# Nanobody substitutions at a helical site on a Vibrio Sel1 repeat protein

A phenylalanine near the end of the target chain, flanked by glutamines where a helix gives way to a loop, was the landmark of this site. The target was a Sel1 repeat family protein from Vibrio, and the binder was a 124-residue nanobody.

Target sequence: MNKIFSLILLVGLIGCSQNQLVEDVNVAHSSCYSYSYGENGFEQDFDKAFEWCSIAAGKNEPSSLTLLAELYLAGNGTEKSALKARELYLKAAKQGHVHAQLMVFIVTSSYLYETSSDEDKVESLMYLKAASNSGYQKAIEVHNQFFGQKI

Starting binder: ELQLVESGGGLVQAGGSLTVSCAASGRPLVLFLTGWSRQAPGKERELVAGINIFGEIIYADSVKGRFTISRDNAKNTLYLQMNSLKPEDTAMYYCAAKPSVNVDLPLARNADYWGQGTQVTVSG

Folding the sequences together gives this model.
């Protein structure tokens, strides 16, 4: 690589031979999303989605944490892991990501119910209520269906 | 923990209607992707219909417009209303569930919970 790459390192990582601006969380998230759903001119590619979602989630970006959690939950581009998915949803949920808040409840109460502690189950219910109180329609529906059954 | 028990199968004439039910206990069905799969003798088990936690529904092409899946959360029961029945609908019908938010098709062969099945036989 020539001296142009040395100068670029002062303003961030721009690798022509390494493709994109890896340090730009917005680019990583956009690639994460585009490969996950096959959008923005991309073909769906879960291996590339996992790679880019991991980069963006490593920067603690909440939408990318949520997308990476979805990849783990489904086993897309990675081995299926509901435990890893819950961890990632929780990181996003703590930042106020309302879909991730709902998913902490769903994963805990459905995928991990038999192995979750009572503390984790209580935490997950708190996040369902937080997502519902934020006006997120899917969380409101889950809350009403769960509590409307007179459990 | 989650237990599924089907009922309502039987013999029906071609063109007739039948409803099968799946009563769940131990866990709320609303927390699962749930649905119906069927298996005719000598054939692979196939998806009939599914409904996820958000109420999103999918049907196999062979039953679209004839079958209706529904879920009664208060009774913790899943239903399949089958109209315009054909001899090709003859099969053992299984209620199935898995933890999933995705409505597509893992229930055909890849569910965590299964009922014992209920036989539907369409003559004519």
């Amino acid at each position: 690589m020539n001296k142009i790459f040395s100068l670029i390192l002062l303003v961030g990582l721009i690798g022509c031979s390494q493709n994109q601006l890896v340090e730009d969380v917005n680019v990583a998230h956009s690639s994460c999303y585009s490969y996950s759903y096959g959008e923005n001119g991309f073909e769906q590619d879960f291996d590339k989605a996992f790679e880019w979602c991991s980069i963006a989630a490593g920067k603690n970006e909440p939408s990318s944490l949520t997308l990476l959690a979805e990849l783990y939950l489904a086993g897309n581009g990675t081995e299926k892991s509901a435990l890893k998915a819950r961890e990632l949803y929780l990181k996003a949920a703590k930042q106020g990501h309302v879909h991730a808040q709902l998913m902490v409840f769903i994963v805990t109460s459905s995928y991990l119910y038999e192995t979750s502690s009572d503390e984790d189950k209580v935490e997950s219910l708190m996040y369902l209520k937080a997502a519902s109180n934020s006006g997120y329609q899917k969380a409101i529906e889950v809350h009403n269906q769960f509590f409307g059954q007179k459990i | 923990e989650l237990q599924l028990v089907e009922s309502g199968g039987g013999l029906v004439q071609a063109g007739g209607s039948l409803t099968v039910s799946c009563a769940a206990s131990g866990r709320p069905l609303v927390l699962f992707l749930t649905g119906w799969s069927r298996q005719a003798p000598g054939k692979e088990r196939e998806l009939v219909a599914g409904i996820n936690i958000f109420g999103e529904i999918i049907y196999a092409d062979s039953v679209k417009g004839r079958f209706t899946i529904s879920r009664d959360n208060a009774k913790n029961t899943l239903y399949l209303q089958m109209n315009s029945l054909k001899p090709e609908d003859t099969a053992m019908y299984y209620c199935a569930a898995k933890p999933s938010v995705n409505v597509d098709l893992p229930l055909a062969r890849n569910a965590d919970y299964w009922g014992q099945g209920t036989q539907v036989t369409v003559s004519g």

Every structure and every effect on binding here was computed, and none was measured. Numbering runs sequentially along each chain and follows no antibody scheme.

In the starting model, the binder's CDR1 placed Arg27 against target Tyr113, Val30 against target Gln145, and Leu31 against target Phe105 and the landmark Phe146. From CDR2, Ile53 and Phe54 covered target Ile106 and Val142, while CDR3 residues 99 to 101 met target Tyr111. Each variant was built on and compared with the current lead, initially this starting design.

## 1. Leu31Asp + Ser100Asp

Against the target, the Leu31Asp + Ser100Asp variant was predicted to perform far worse than the current lead. Leu31 had rested on target Phe105 and Phe146, with a backbone hydrogen bond to target Ser110, and the Ser100 backbone had bonded to target Tyr111. The variant could not be placed reliably. A carboxylate against aromatic rings is a plausible cost, although the two substitutions were not separated.

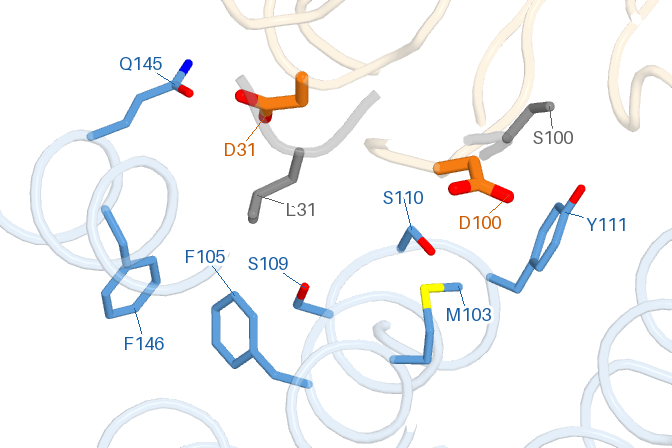
Leu31Asp + Ser100Asp near target Phe105, Tyr111 and Phe146, with old side chains gray, new ones orange and target residues blue. Here and below, any dashes link polar atoms that lie close in one sampled model; the text goes by what most predictions agree on, which may be fewer bonds.

## 2. Phe54Ile

The binder was modified through Phe54Ile, and its predicted affinity fell. The CDR2 ring had lain among target Leu102, Ile106, Lys138 and Val142, whereas the variant gave no dependable binding arrangement. Isoleucine is also hydrophobic, so the loss suggests that this patch needed the reach or flat shape of the ring.

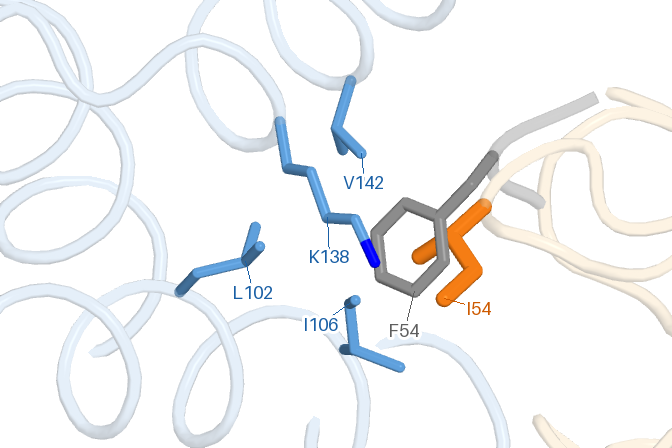
Phe54Ile beside target Leu102, Ile106, Lys138 and Val142.

## 3. Phe32Leu

Introducing Phe32Leu greatly increased the predicted affinity, and this variant became the current lead. Both side chains only grazed target Ser110, so their own contacts do not explain the gain.

Elsewhere in CDR1, Arg27 moved its hydrogen bond from the backbone of target Ser109 to that of Ser110, and Pro28 settled against target Tyr113. In the framework, Glu1 no longer sat near the like charge of target Glu114, and Asn73 lost a backbone bond to target Gln149. The smaller residue may have let the loop seat differently.

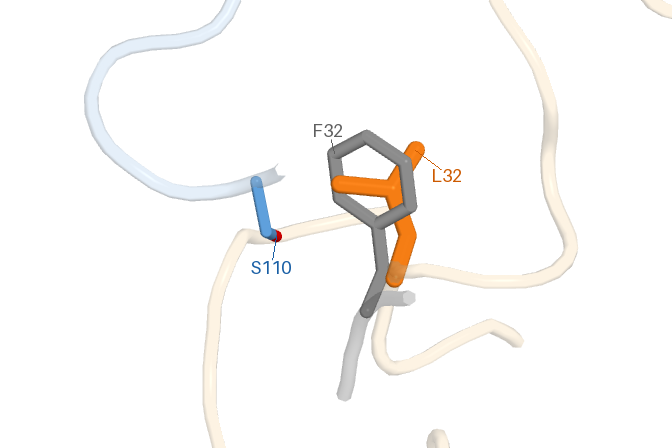
Phe32Leu next to target Ser110.

## 4. Val30Phe + Leu105Asp

With Val30Phe + Leu105Asp in place, modelled binding rose, and both substitutions were carried forward. Val30 had touched target Gln145 and Phe146; Phe30 kept those contacts and reached target Gln149. Binder position 105, in CDR3, had no stable target contact before or after.

Phe54 also picked up target Leu102, while Leu31 left target Phe146 and Asn73 lost a bond to the target Gln145 backbone. The broader surface of Phe30 is the likelier source of the gain, but it was not tested alone.

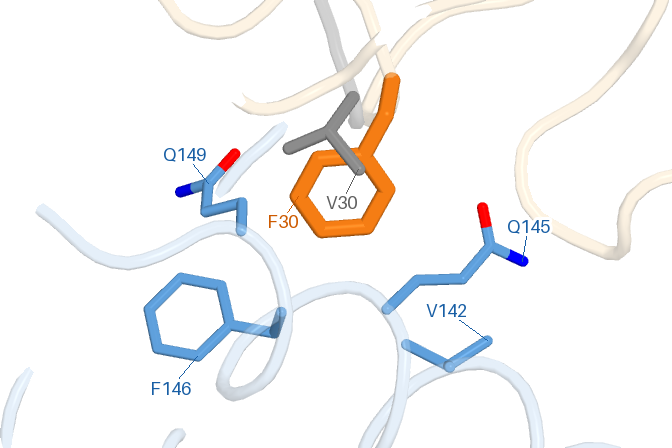
Val30Phe with target Gln145, Phe146 and Gln149.

## 5. Pro28Asn + Ser100Gly

Once Pro28Asn + Ser100Gly was made, binding was expected to be poorer. Asn28 lost the contact that proline had made with target Tyr113. In CDR3, Ser100 had only brushed target Tyr111, and Gly100 brushed both it and Ser110. Removing proline and adding glycine each tend to loosen a loop, which could have made binding more costly.

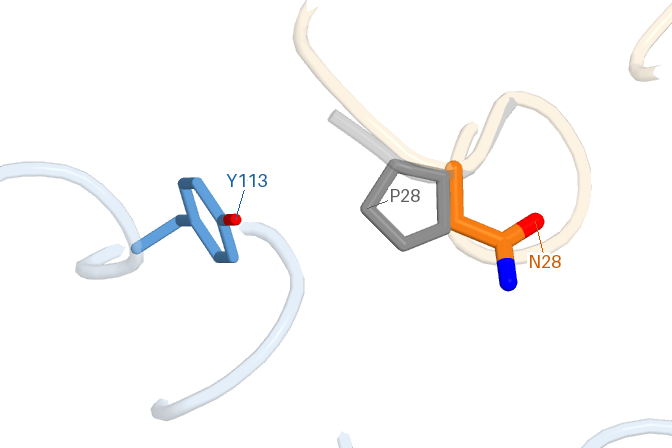
Pro28Asn beside target Tyr113.

## 6. Phe30Arg

The Phe30Arg variant was predicted to perform worse than the current lead. Arg30 still lay against target Phe146 but gave up target Gln145 and Gln149. A flexible, charged chain probably covered this helix end less well than a flat ring, which can lie along glutamine side chains as well as against another aromatic.

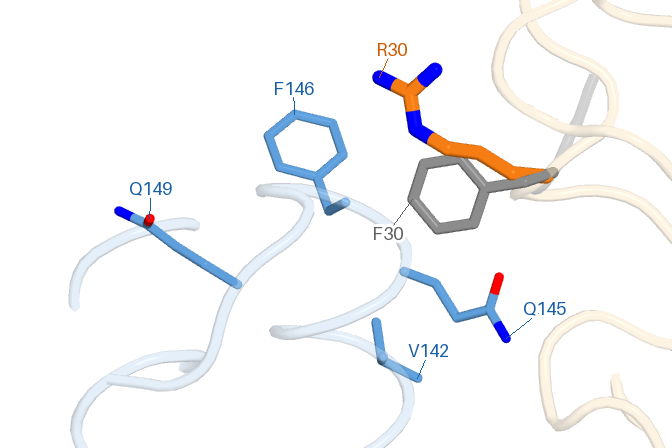
Phe30Arg facing target Gln145, Phe146 and Gln149.

## 7. Phe54Ile + Pro99Ile

The binder received Phe54Ile + Pro99Ile, and its computed affinity fell sharply. Ile54 left the patch around target Leu102 and Ile106, instead touching target Glu141 and making a backbone bond to target Gln145. Ile99 kept proline's contact with target Tyr111 and added Ser110.

Ile53 also lost target Ile106, and Phe30 lost target Gln149, suggesting a wider shift. Phe54Ile had already been unfavorable alone, but the share due to Pro99Ile remained unknown.

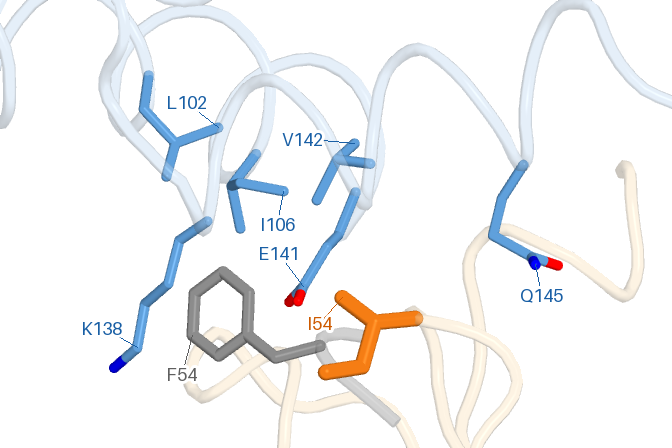
Phe54Ile among target Leu102, Ile106, Glu141 and Gln145.

## 8. Leu31Thr + Pro99Tyr

Introducing Leu31Thr + Pro99Tyr decreased the predicted affinity. Thr31 lost leucine's contact with target Phe105 and hydrogen-bonded to the target Ser109 backbone. Tyr99 stayed on target Tyr111 and bonded to target Glu114, which also formed a salt bridge with binder Arg27.

Meanwhile, Phe54 lost target Leu102 and Val101 lost target Ile106. The added polar interactions apparently did not repay the lost hydrophobic packing, perhaps because such bonds must compete with water.

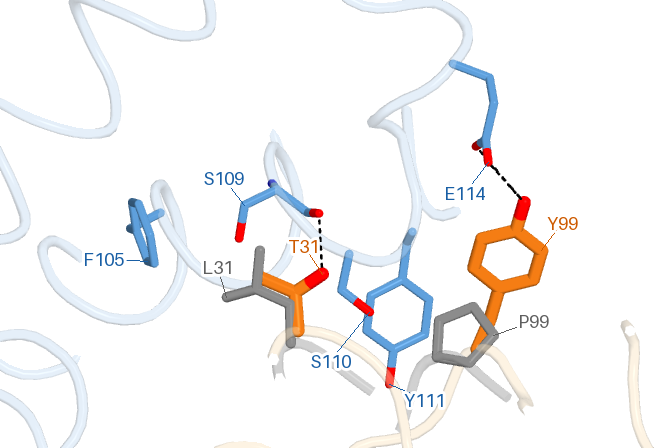
Leu31Thr + Pro99Tyr with target Phe105, Ser109, Tyr111 and Glu114.

## 9. Pro28Ile + Thr34Ser

With Pro28Ile + Thr34Ser in place, predicted binding stayed about level, and the current lead was kept. Ile28 exchanged target Tyr113 for target Phe146 and Gln149, and Leu31 regained target Phe146. Binder position 34 made no lasting contact in either form. One set of packing contacts may simply have replaced another.

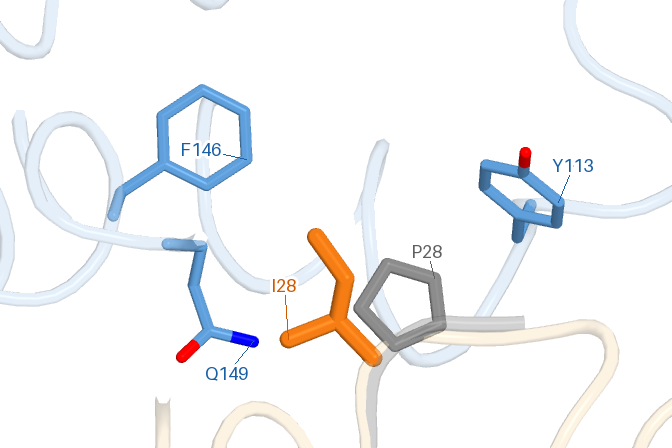
Pro28Ile with target Tyr113, Phe146 and Gln149.

## 10. Leu31Ser

After Leu31Ser, binding to the target was expected to be poorer. Ser31 kept the backbone bond to target Ser110 and added a hydrogen bond to the target Ser109 backbone, but it no longer reached target Phe105. This single substitution supports the inference that covering that ring was worth more than an extra polar bond.

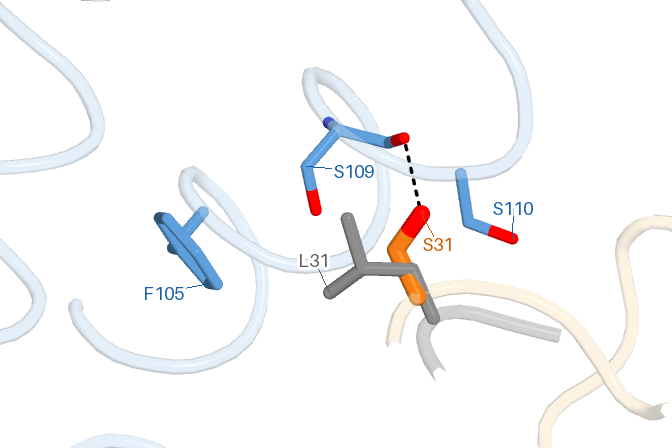
Leu31Ser near target Phe105, Ser109 and Ser110.

## 11. Phe30His + Phe54Glu

Against the target, the Phe30His + Phe54Glu variant was computed to perform far worse than the current lead. His30 held only target Gln149, losing Gln145 and Phe146. Glu54 formed a salt bridge with target Lys138 and touched target Glu141 and Val142, but abandoned target Leu102 and Ile106. The salt bridge probably could not offset the lost nonpolar contacts, especially with another acid alongside.

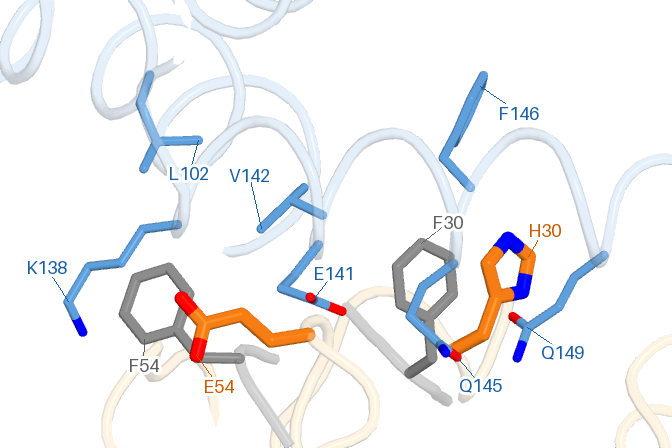
Phe30His + Phe54Glu with target Leu102, Lys138, Glu141, Phe146 and Gln149.

## 12. Gly26Ser + Arg27Lys

CDR1 was modified through Gly26Ser + Arg27Lys, and the modelled affinity fell. The Gly26 backbone had hydrogen-bonded to target Tyr113, which Ser26 hardly reached. Lys27 still lay against that tyrosine but lacked arginine's bond to the target Ser110 backbone. Keeping the positive charge was not enough here; glycine's backbone freedom, arginine's hydrogen-bonding group or both may have mattered.

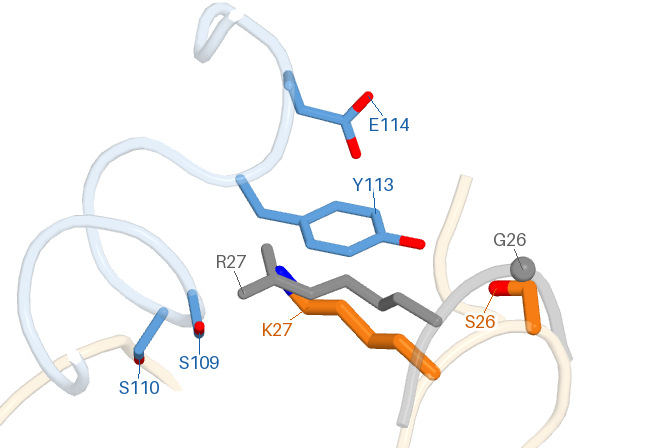
Gly26Ser + Arg27Lys beside target Ser109, Ser110 and Tyr113.

## 13. Arg27Val + Leu32Tyr

Introducing Arg27Val + Leu32Tyr greatly decreased the predicted affinity. Val27 retained contact with target Tyr113, but its side chain could not bond to the target Ser110 backbone. Tyr32 pressed against that serine, which leucine had only grazed, and binder Glu1 again approached target Glu114. Losing arginine's bond and its charge near this acid may have hurt, although Tyr32 could also have contributed.

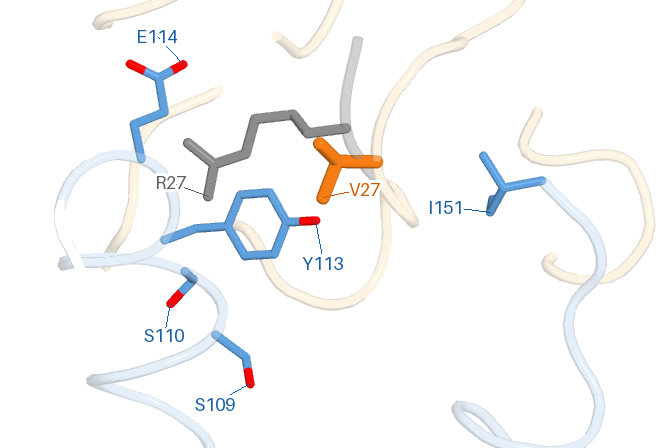
Arg27Val near target Ser110, Tyr113 and Glu114.

## 14. Phe30His

With Phe30His alone in place, predicted binding fell. His30 kept target Gln145 but lost Phe146 and Gln149, while binder Leu31 shifted from target Phe105 to Phe146. Histidine is aromatic but smaller and more polar than phenylalanine, so the position seemed to favor a larger, nonpolar face.

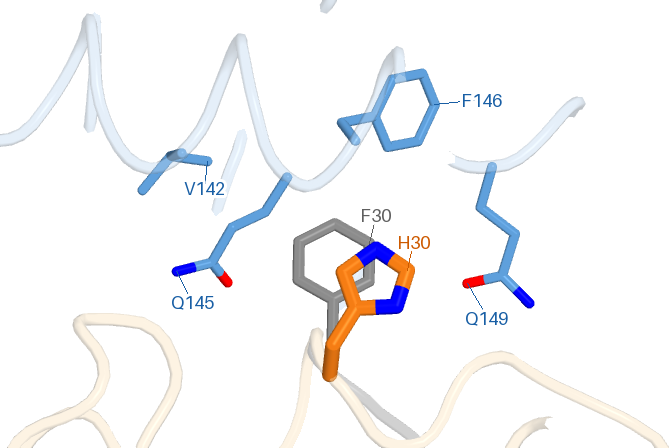
Phe30His with target Gln145, Phe146 and Gln149.

## 15. Leu32Phe + Gly55Ser

Once Leu32Phe + Gly55Ser was made, binding was expected to be better, and this variant became the current lead. Neither Phe32 nor Ser55, in CDR2, held a steady contact with the target. Arg27 moved its bond back to the target Ser109 backbone, Pro99 gained target Ser110, and Leu31 lost its backbone bond to that serine.

These contacts do not readily explain the gain. The variant reversed the previously favorable Phe32Leu, so either Ser55 outweighed a cost or the preference at position 32 had changed after variant 4.

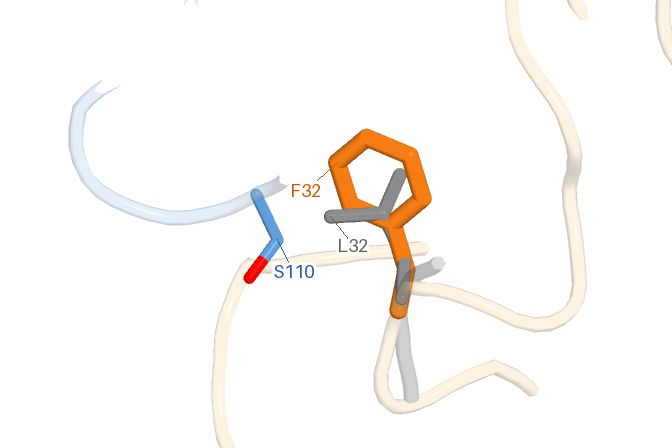
Leu32Phe next to target Ser110.

## 16. Phe30Thr + Leu31Tyr

The Phe30Thr + Leu31Tyr variant was predicted to perform far worse than the current lead. Thr30 retained target Gln145 but lost Phe146 and Gln149. Where Leu31 had touched only target Phe105, Tyr31 also spread over target Ser109, Ser110 and Phe146.

Elsewhere, Ile53 lost target Val142, Asn73 its bond to target Gln145, and Pro99 its contact with target Ser110. Moving the bulk one position along CDR1 may have unseated the rest of the interface.

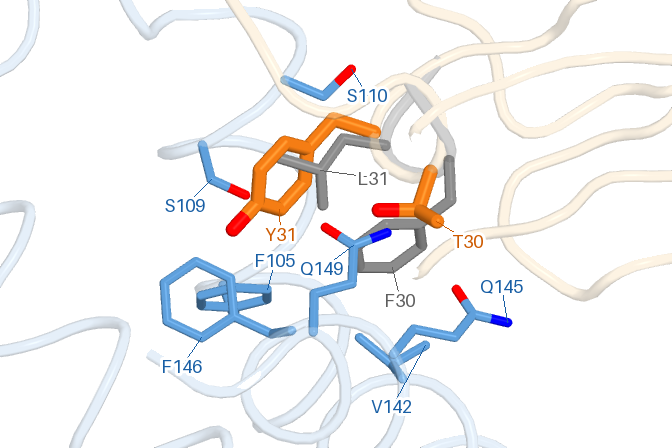
Phe30Thr + Leu31Tyr among target Phe105, Ser110, Gln145 and Phe146.

## 17. Pro99Trp + Val101Tyr

CDR3 was modified through Pro99Trp + Val101Tyr, and the computed affinity dropped steeply. Pro99 had fitted against target Ser110 and Tyr111, while Val101 had touched target Met103 and made a backbone bond to target Tyr111. No trustworthy complex emerged for the variant, so crowding by the large rings is only a plausible explanation.

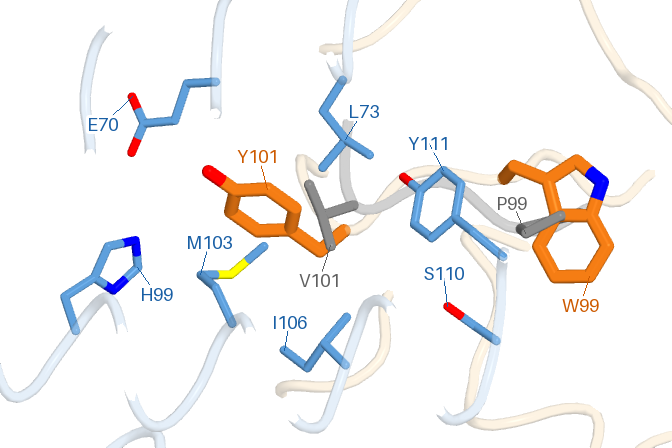
Pro99Trp + Val101Tyr near target Met103, Ile106, Ser110 and Tyr111.

## 18. Arg27Glu + Phe54Tyr

Introducing Arg27Glu + Phe54Tyr greatly decreased the modelled affinity. Glu27 stayed against target Tyr113 but lost the bond to the target Ser109 backbone, while Tyr54 kept the same partners as phenylalanine. Charge reversal at position 27 is a reasonable suspect, but a hydroxyl in the hydrophobic patch could also have been costly without changing any contact.

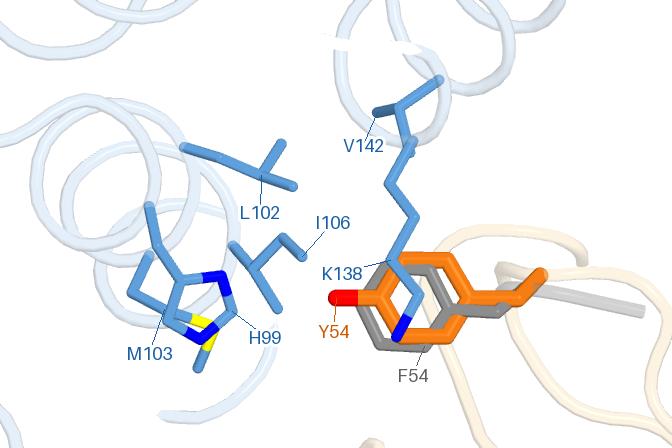
Phe54Tyr among target Leu102, Ile106, Lys138 and Val142.

## The best design and what the target wants

Variant 15 was the best overall and was predicted to bind far better than the start. It carried Val30Phe + Gly55Ser + Leu105Asp, with position 32 back at phenylalanine.

Final binder: ELQLVESGGGLVQAGGSLTVSCAASGRPLFLFLTGWSRQAPGKERELVAGINIFSEIIYADSVKGRFTISRDNAKNTLYLQMNSLKPEDTAMYYCAAKPSVNVDDPLARNADYWGQGTQVTVSG

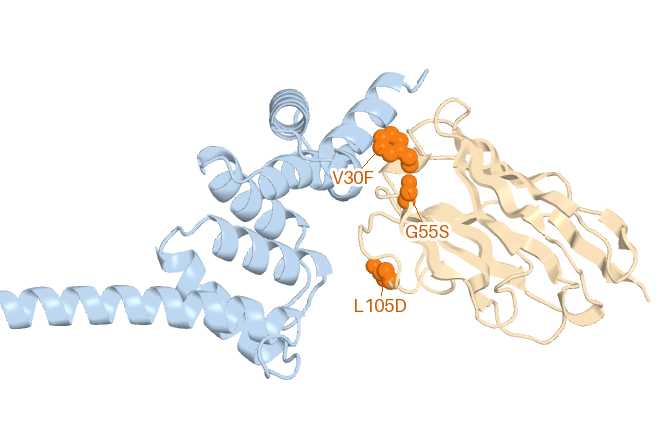
The final complex, with the target pale blue, the binder pale orange and side chains that differ from the start as orange spheres.

The predictions favored hydrophobic side chains at binder positions 30, 31 and 54. Phenylalanine suited position 54, against target Leu102, Ile106, Lys138 and Val142, with binder Ile53 alongside. It also suited position 30, across target Gln145, Phe146 and Gln149, while leucine at 31 covered target Phe105.

Around that core, the models favored Gly26 and Arg27, the latter lying on target Tyr113 and bonding to the nearby backbone, along with a nonpolar residue at 28 and compact Pro99 and Val101 by target Tyr111. Those preferences came from paired substitutions and are less certain, and positions 32, 55 and 105 gave no clear contact rule.

The predictions argued against small or polar replacements in the hydrophobic core, isoleucine at 54, and large rings at 99 and 101 together. Variants that gained a hydrogen bond or salt bridge while giving up core packing were consistently predicted to bind less well.